A binder to the RNA-binding protein KhpA, from the Terrabacteria group, faces a mixed chemical problem. The site combines nonpolar side chains, which favor burial, with backbone groups and charged residues, which need partners if they give up their water.

The target sequence: MKELVEYLAKSLVSQPDAVVVTEEQRGETRVYRVSVHPSDTGKVIGRHGRIAKAIRSVVSAAAHRENQQVVVDIEA

The starting binder, a nanobody: QVQLVESGGGLVQAGGSLRLSCAASGLTFSDYILGWFRQAPGKEREFVAAISLSGRTYYADSVKGRFTISRDNSKNTQYLQMNSLKPEDTAVYYCAASIFGGYGDDDGYAYWGQGTQVTVSS

The predicted pose of the binder on its target:
């Protein structure tokens, strides 16, 4: 899961080496925090459909497989 | 059943202020990324504002400095404070909740309200 989120973020930004993904358990919710270079904020927070759809697919699959709520929170 | 209900819309003079509220039932807002979108007649629905789980806020360029998104988890409610309103802010405003980033992409929000009309007159 974490690796897949990391792969998607890295493939869509200009500075993939600045991408950091961490995970944390918050009660019943698994949180993946994605950090990107400030110059790439628009590439992960934009209205492009492809980025949102890819991340949504990953998060939906994780929630289903783990029978657990999963959230992806993106920081820039 | 999940229900998001917007309130606080109405008619307001240019330069005025309005506060929208969005109350949820059937889900706990503290576990979600929250957002506001708007759609004017004849235009595509557009991103207005979002607030992350950590409390970081994001705004469309057209509303930065005038609008403020916030949440009150104890009331399971989110808010959009709209100041210095302009006629071009006239739209139906929708609240929404998501489990992922991509705050400006409406395709990523799983839950939506029915919308509340905001009309700004000159």
């Amino acid at each position: 899961m974490k690796e897949l989120v990391e792969y998607l973020a890295k493939s869509l930004v200009s500075q993939p080496d600045a991408v950091v993904v961490t995970e944390e358990q918050r009660g019943e919710t698994r949180v993946y925090r994605v950090s990107v270079h400030p110059s790439d904020t628009g590439k992960v927070i934009g209205r492009h459909g492809r980025i949102a759809k890819a991340i949504r697919s990953v998060v939906s699959a994780a929630a289903h497989r783990e029978n657990q709520q999963v959230v992806v929170d993106i920081e820039a | 059943q999940v229900q998001l209900v917007e309130s606080g819309g109405g008619l307001v003079q240019a330069g005025g202020s309005l506060r929208l509220s969005c109350a949820a039932s059937g889900l706990t807002f503290s576990d979600y990324i929250l957002g506001w979108f708007r759609q004017a007649p004849g235009k595509e629905r557009e991103f207005v504002a979002a607030i992350s789980l950590s409390g970081r806020t994001y705004y469309a360029d057209s509303v930065k400095g005038r609008f403020t998104i916030s949440r009150d988890n104890s009331k399971n409610t989110q808010y959009l404070q709209m100041n210095s309103l302009k006629p071009e802010d006239t739209a139906v405003y929708y609240c929404a909740a998501s489990i992922f980033g991509g705050y400006g992409d409406d395709d990523g929000y799983a839950y939506w309200g029915q919308g509340t009309q905001v009309t700004v007159s000159s």

Numbering is sequential along each chain rather than by an antibody scheme. All structures and changes in binding described here are predictions; none has been measured. Each step makes swaps in the best design so far and is compared with it.

The first step is L53V/G102L. In CDR2, L53 lies against the target's V31, V71 and D73, while G102 in CDR3 only grazes the target's V44 and I45. The pair is predicted to stabilize the complex greatly and is carried forward. V53 keeps the V71 contact and a backbone hydrogen bond to D73, and L102 reaches the target's L12, H48 and A52. Added nonpolar burial is a plausible reason, though neither swap is tested alone.

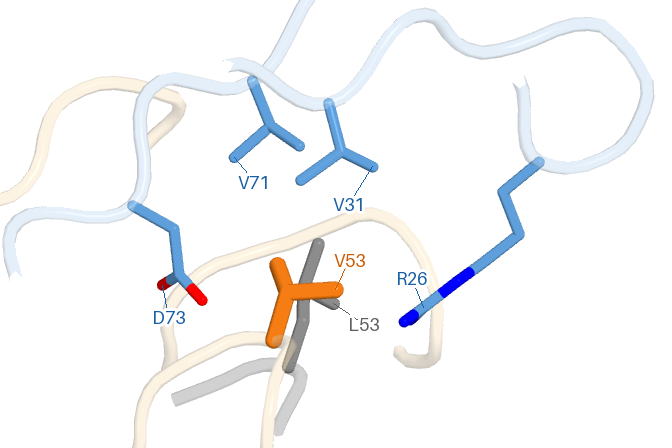
L53V near the target's V31, V71 and D73, with the old side chain gray, the new one orange and target residues blue. Only one of the repeated predictions is pictured each time, with dashes for its possible hydrogen bonds; the text counts only contacts that most of the models share.

In D31L/V53Y, CDR1 gives up D31, which hydrogen-bonds to the target's T29, and CDR2 gives up the valine resting on the target's V71. The variant underperforms in silico. Y53 spreads over the target's V31, V71 and D73, but L31 cannot hydrogen-bond, and the binder's F100 leaves the target's L12. These losses may outweigh the broader contact.

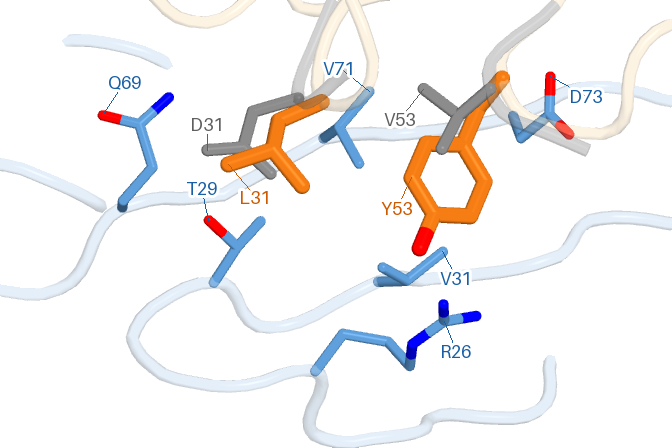
D31L/V53Y with the target's T29, V31, V71 and D73.

Y58L/G104M replaces a tyrosine that touches the target's I45 and hydrogen-bonds to its I74 backbone, and a glycine bonded backbone to backbone with I45. The prediction is strongly deleterious. No reliable binding mode emerges, so losing the ring and crowding the backbone remain only possible causes.

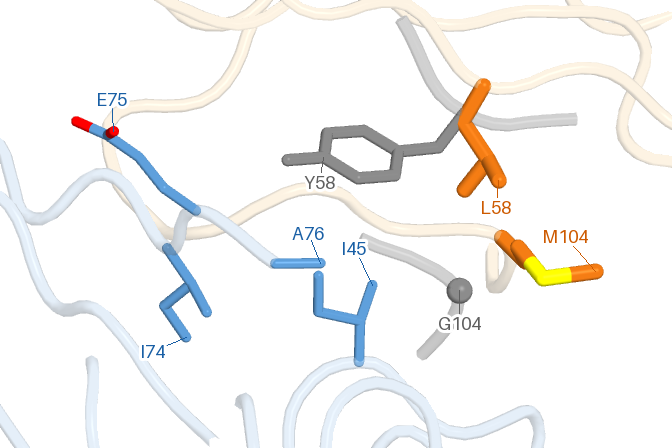
Y58L/G104M with the target's I45, I74 and E75.

S52N alters a CDR2 serine that hardly reaches the target's D73. It is predicted to be beneficial and joins the best design so far. N52 sits against D73, and the binder's S54 gains a hydrogen bond to the target's R33. The longer amide probably fits this polar patch more closely.

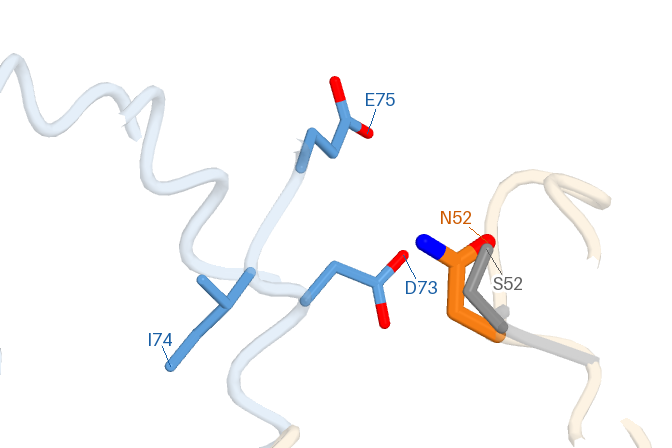
S52N beside the target's D73, I74 and E75.

D31N/Y58F removes the charge facing the target's T29 and the hydroxyl bonded to its I74 backbone. Predicted stability is essentially unchanged, and the pair is set aside. N31 still bonds to T29, and F58 still covers the target's I45, suggesting that neither charge nor hydroxyl is essential.

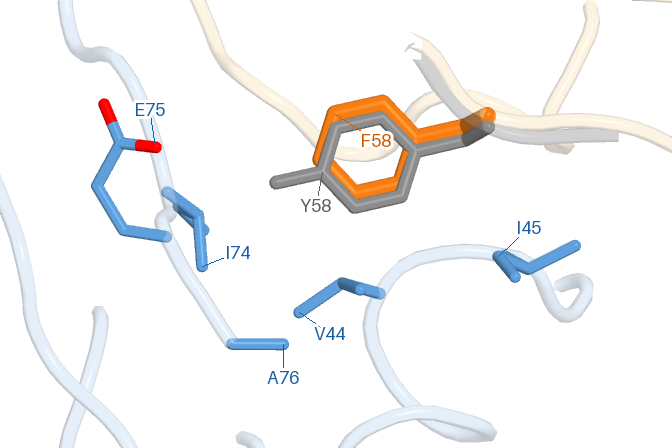
Y58F near the target's I45 and I74.

Y58F/I99T combines that ring swap with one in CDR3, where I99 contacts the target's helical V59 and S60 and pairs its backbone with the target's V72. A large destabilization is predicted. T99 retains the pairing but shifts to the target's V71, and the binder's D31 loses the target's T29. Weaker helix contact may contribute.

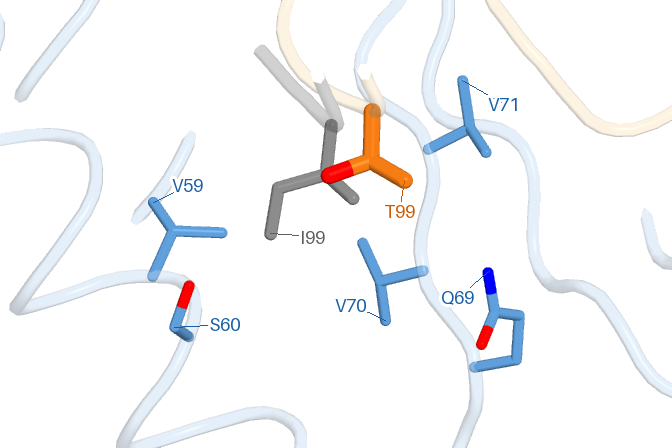
I99T among the target's V59, S60 and V71.

Y32F/A110V changes a CDR1 tyrosine with no lasting target contact and a CDR3 alanine touching the target's R56. The pair is predicted to be deleterious. F32 remains out of contact and V110 still meets that arginine, so the contacts offer no explanation.

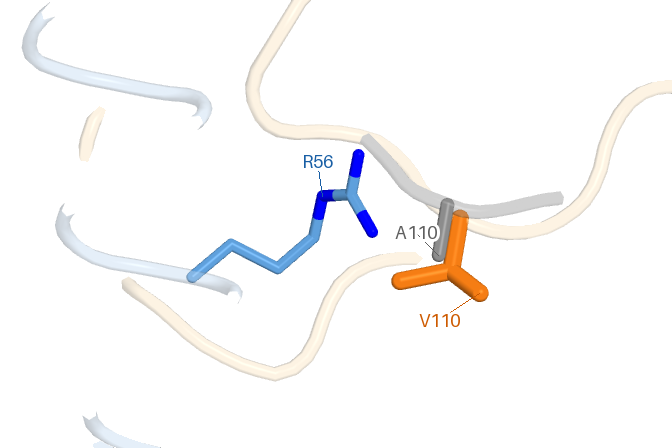
A110V beside the target's R56.

D31N alone revisits the aspartate bonded to the target's T29. The swap is predicted to be neutral and is not kept. Asparagine makes the same contacts, as expected if threonine needs a polar partner but no charge.

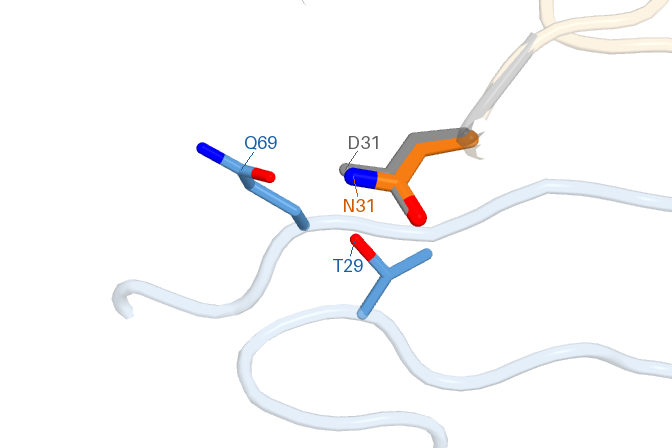
D31N with the target's T29 and Q69.

I99T alone replaces the isoleucine lying against the target's V59 and S60. It is predicted to destabilize the complex, though less severely than with Y58F. The backbone bond to the target's V72 survives while the helix contacts disappear, probably because threonine is shorter and more polar.

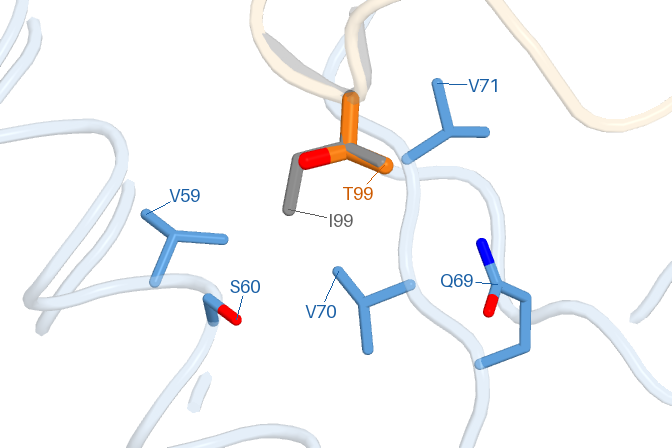
I99T with the target's V59, S60 and V70.

I33R puts a charge in CDR1 where isoleucine touches the target's V71. This variant badly underperforms in silico. Its placement is too uncertain to read, but a long, charged side chain is likely a poor partner for valine.

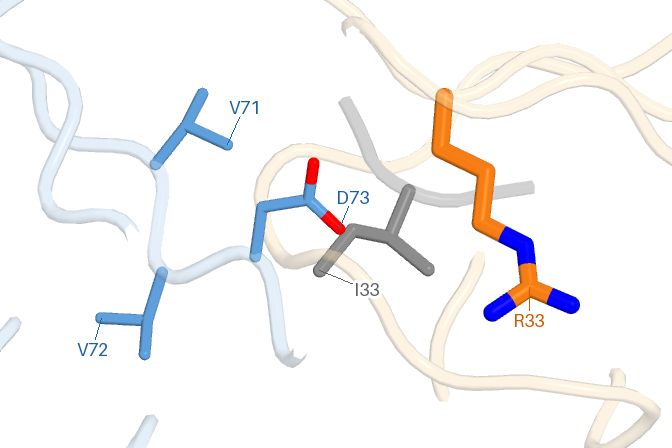
I33R near the target's V71, V72 and D73.

Y58F alone takes the hydroxyl from the ring lying on the target's I45. The modelled complex is about as stable as before, so tyrosine stays. The I45 contact persists without the bond to the target's I74, which again makes that bond look dispensable.

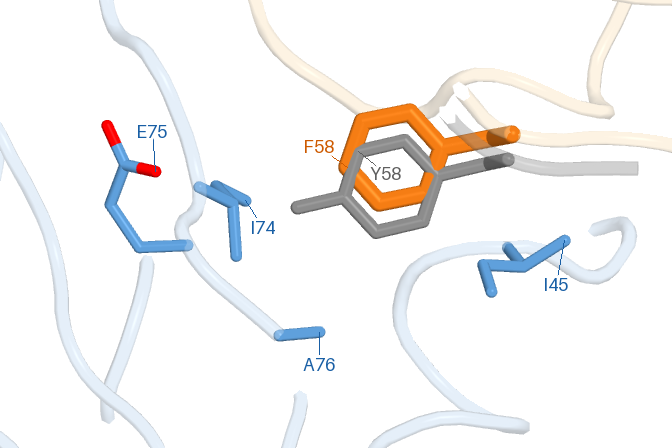
Y58F with the target's I45, I74 and E75.

G101L adds a side chain to a CDR3 glycine whose backbone pairs with the target's V72. The swap is predicted to be highly deleterious. Leucine keeps the pairing and touches the target's V44, V72, D73 and I74, yet the binder's S54 loses its bonds to the target's R33 and D73, and framework F47 leaves the target's I45. The added bulk seems to displace the surrounding interface.

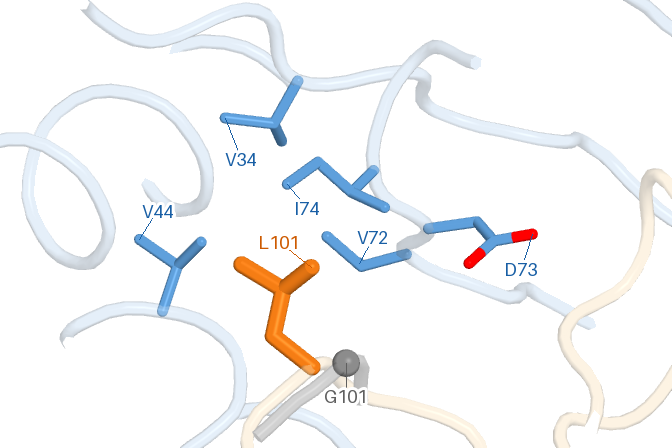
G101L among the target's V44, V72, D73 and I74.

F100L/L102E changes a phenylalanine nestled among the target's L8, L12, I55, V59, V72 and I74, and the leucine touching its L12, H48 and A52. Together they are predicted to destabilize the complex severely. No dependable arrangement is found; underfilling the pocket, burying a charge, or both could be responsible.

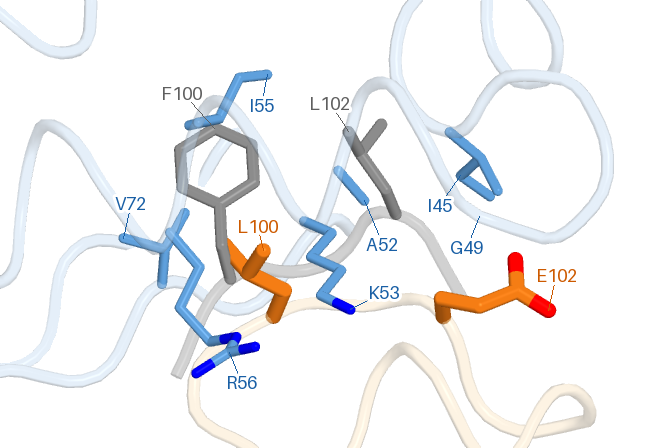
F100L/L102E near the target's A52, I55 and V72.

A110Q lengthens the alanine next to the target's R56. The predicted effect is neutral, and alanine is retained. Glutamine still touches that arginine without adding a hydrogen bond, while the binder's D107 loses contact with the target's K53 and R56. The position appears to have room but little to gain.

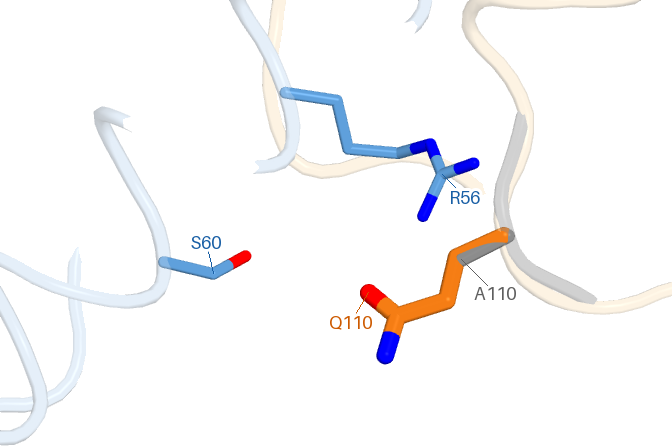
A110Q with the target's R56 and S60.

D105E extends a CDR3 aspartate that touches the target's R47 and A52 and hydrogen-bonds to its H48 and G49 backbone. It performs about equally in silico and is not adopted. Glutamate preserves these contacts and adds a salt bridge to R47, while the binder's D107 leaves the target's K53. That loss, or the cost of shedding water, may offset the ion pair.

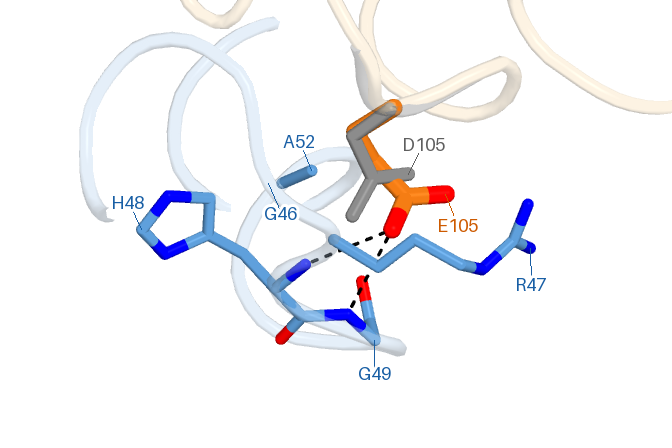
D105E by the target's R47, H48, G49 and A52.

I99N places an amide where isoleucine meets the target's V59 and S60. A less stable complex is predicted. N99 hydrogen-bonds to S60 and keeps the backbone pairing but loses V59. As with threonine, polarity seems a poor substitute for nonpolar contact.

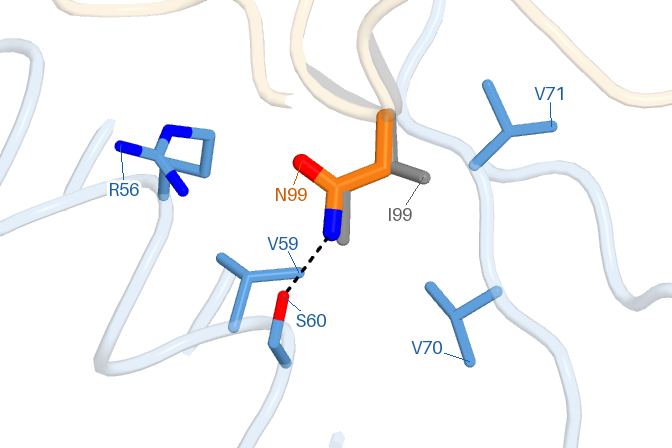
I99N with the target's V59, S60 and V70.

Y58V/D107Y removes the ring on the target's I45 and a CDR3 aspartate that touches its K53 and bonds through the backbone to its R56. The outcome is predicted to be markedly deleterious. Without a trustworthy structure, the loss of the ring cannot be separated from that of an acid beside a basic helix.

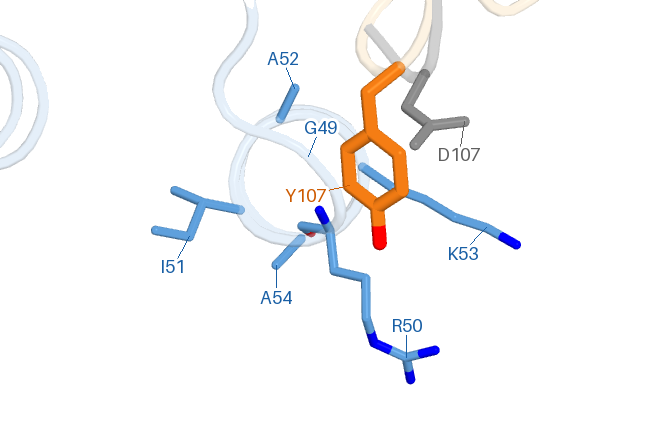
D107Y, laid onto the earlier design's pose, near the target's R50, A52 and K53.

D31N/G108V changes the partner of the target's T29 and a CDR3 glycine that skims its A52 and R56. The pair outperforms the best design so far in silico and is kept. N31 still bonds to T29, V108 remains peripheral, and the binder's Y109 gains a backbone bond to the target's R56, while a few nearby contacts lapse. Since D31N alone is neutral, G108V is the likelier cause, perhaps by restricting the loop; its own contacts do not explain the gain.

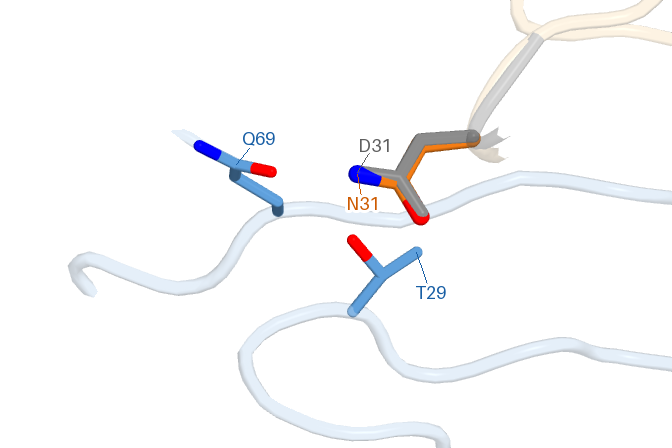
D31N beside the target's T29 and Q69.

The best design overall carries D31N/S52N/L53V/G102L/G108V. It is predicted to form a far more stable complex than the starting binder, with a confidently modelled interface.

Its sequence: QVQLVESGGGLVQAGGSLRLSCAASGLTFSNYILGWFRQAPGKEREFVAAINVSGRTYYADSVKGRFTISRDNSKNTQYLQMNSLKPEDTAVYYCAASIFGLYGDDDVYAYWGQGTQVTVSS

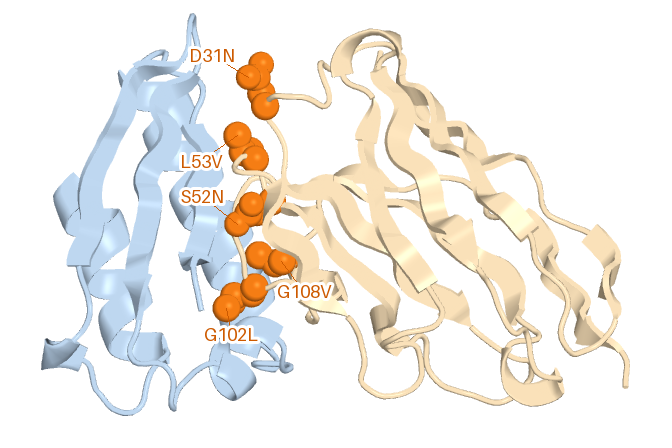
The final complex, with the target pale blue, the binder pale orange and side chains that differ from the start as orange spheres.

Against this target, the predictions favor a CDR3 that pairs its backbone with the target's V72, V44 and I45 while presenting nonpolar side chains to the helices. In the binder, that means isoleucine at 99, phenylalanine at 100 and leucine at 102, with glycine at 101 and possibly 104. They also favor isoleucine at 33 and a compact valine at 53 against the target's V71, and an aromatic ring at 58 over its I45. The polar margin suits asparagine at binder position 52, aspartate or asparagine at 31, and either acid at 105, while valine at 108 appears helpful. The preferences at 53, 100, 102 and 104, and the need for a ring at 58, rest on paired swaps and are less certain. The predictions disfavor polar residues at 99, arginine at 33 and bulk at 101, and an extra contact is no assurance of a better design when it disturbs its neighbors.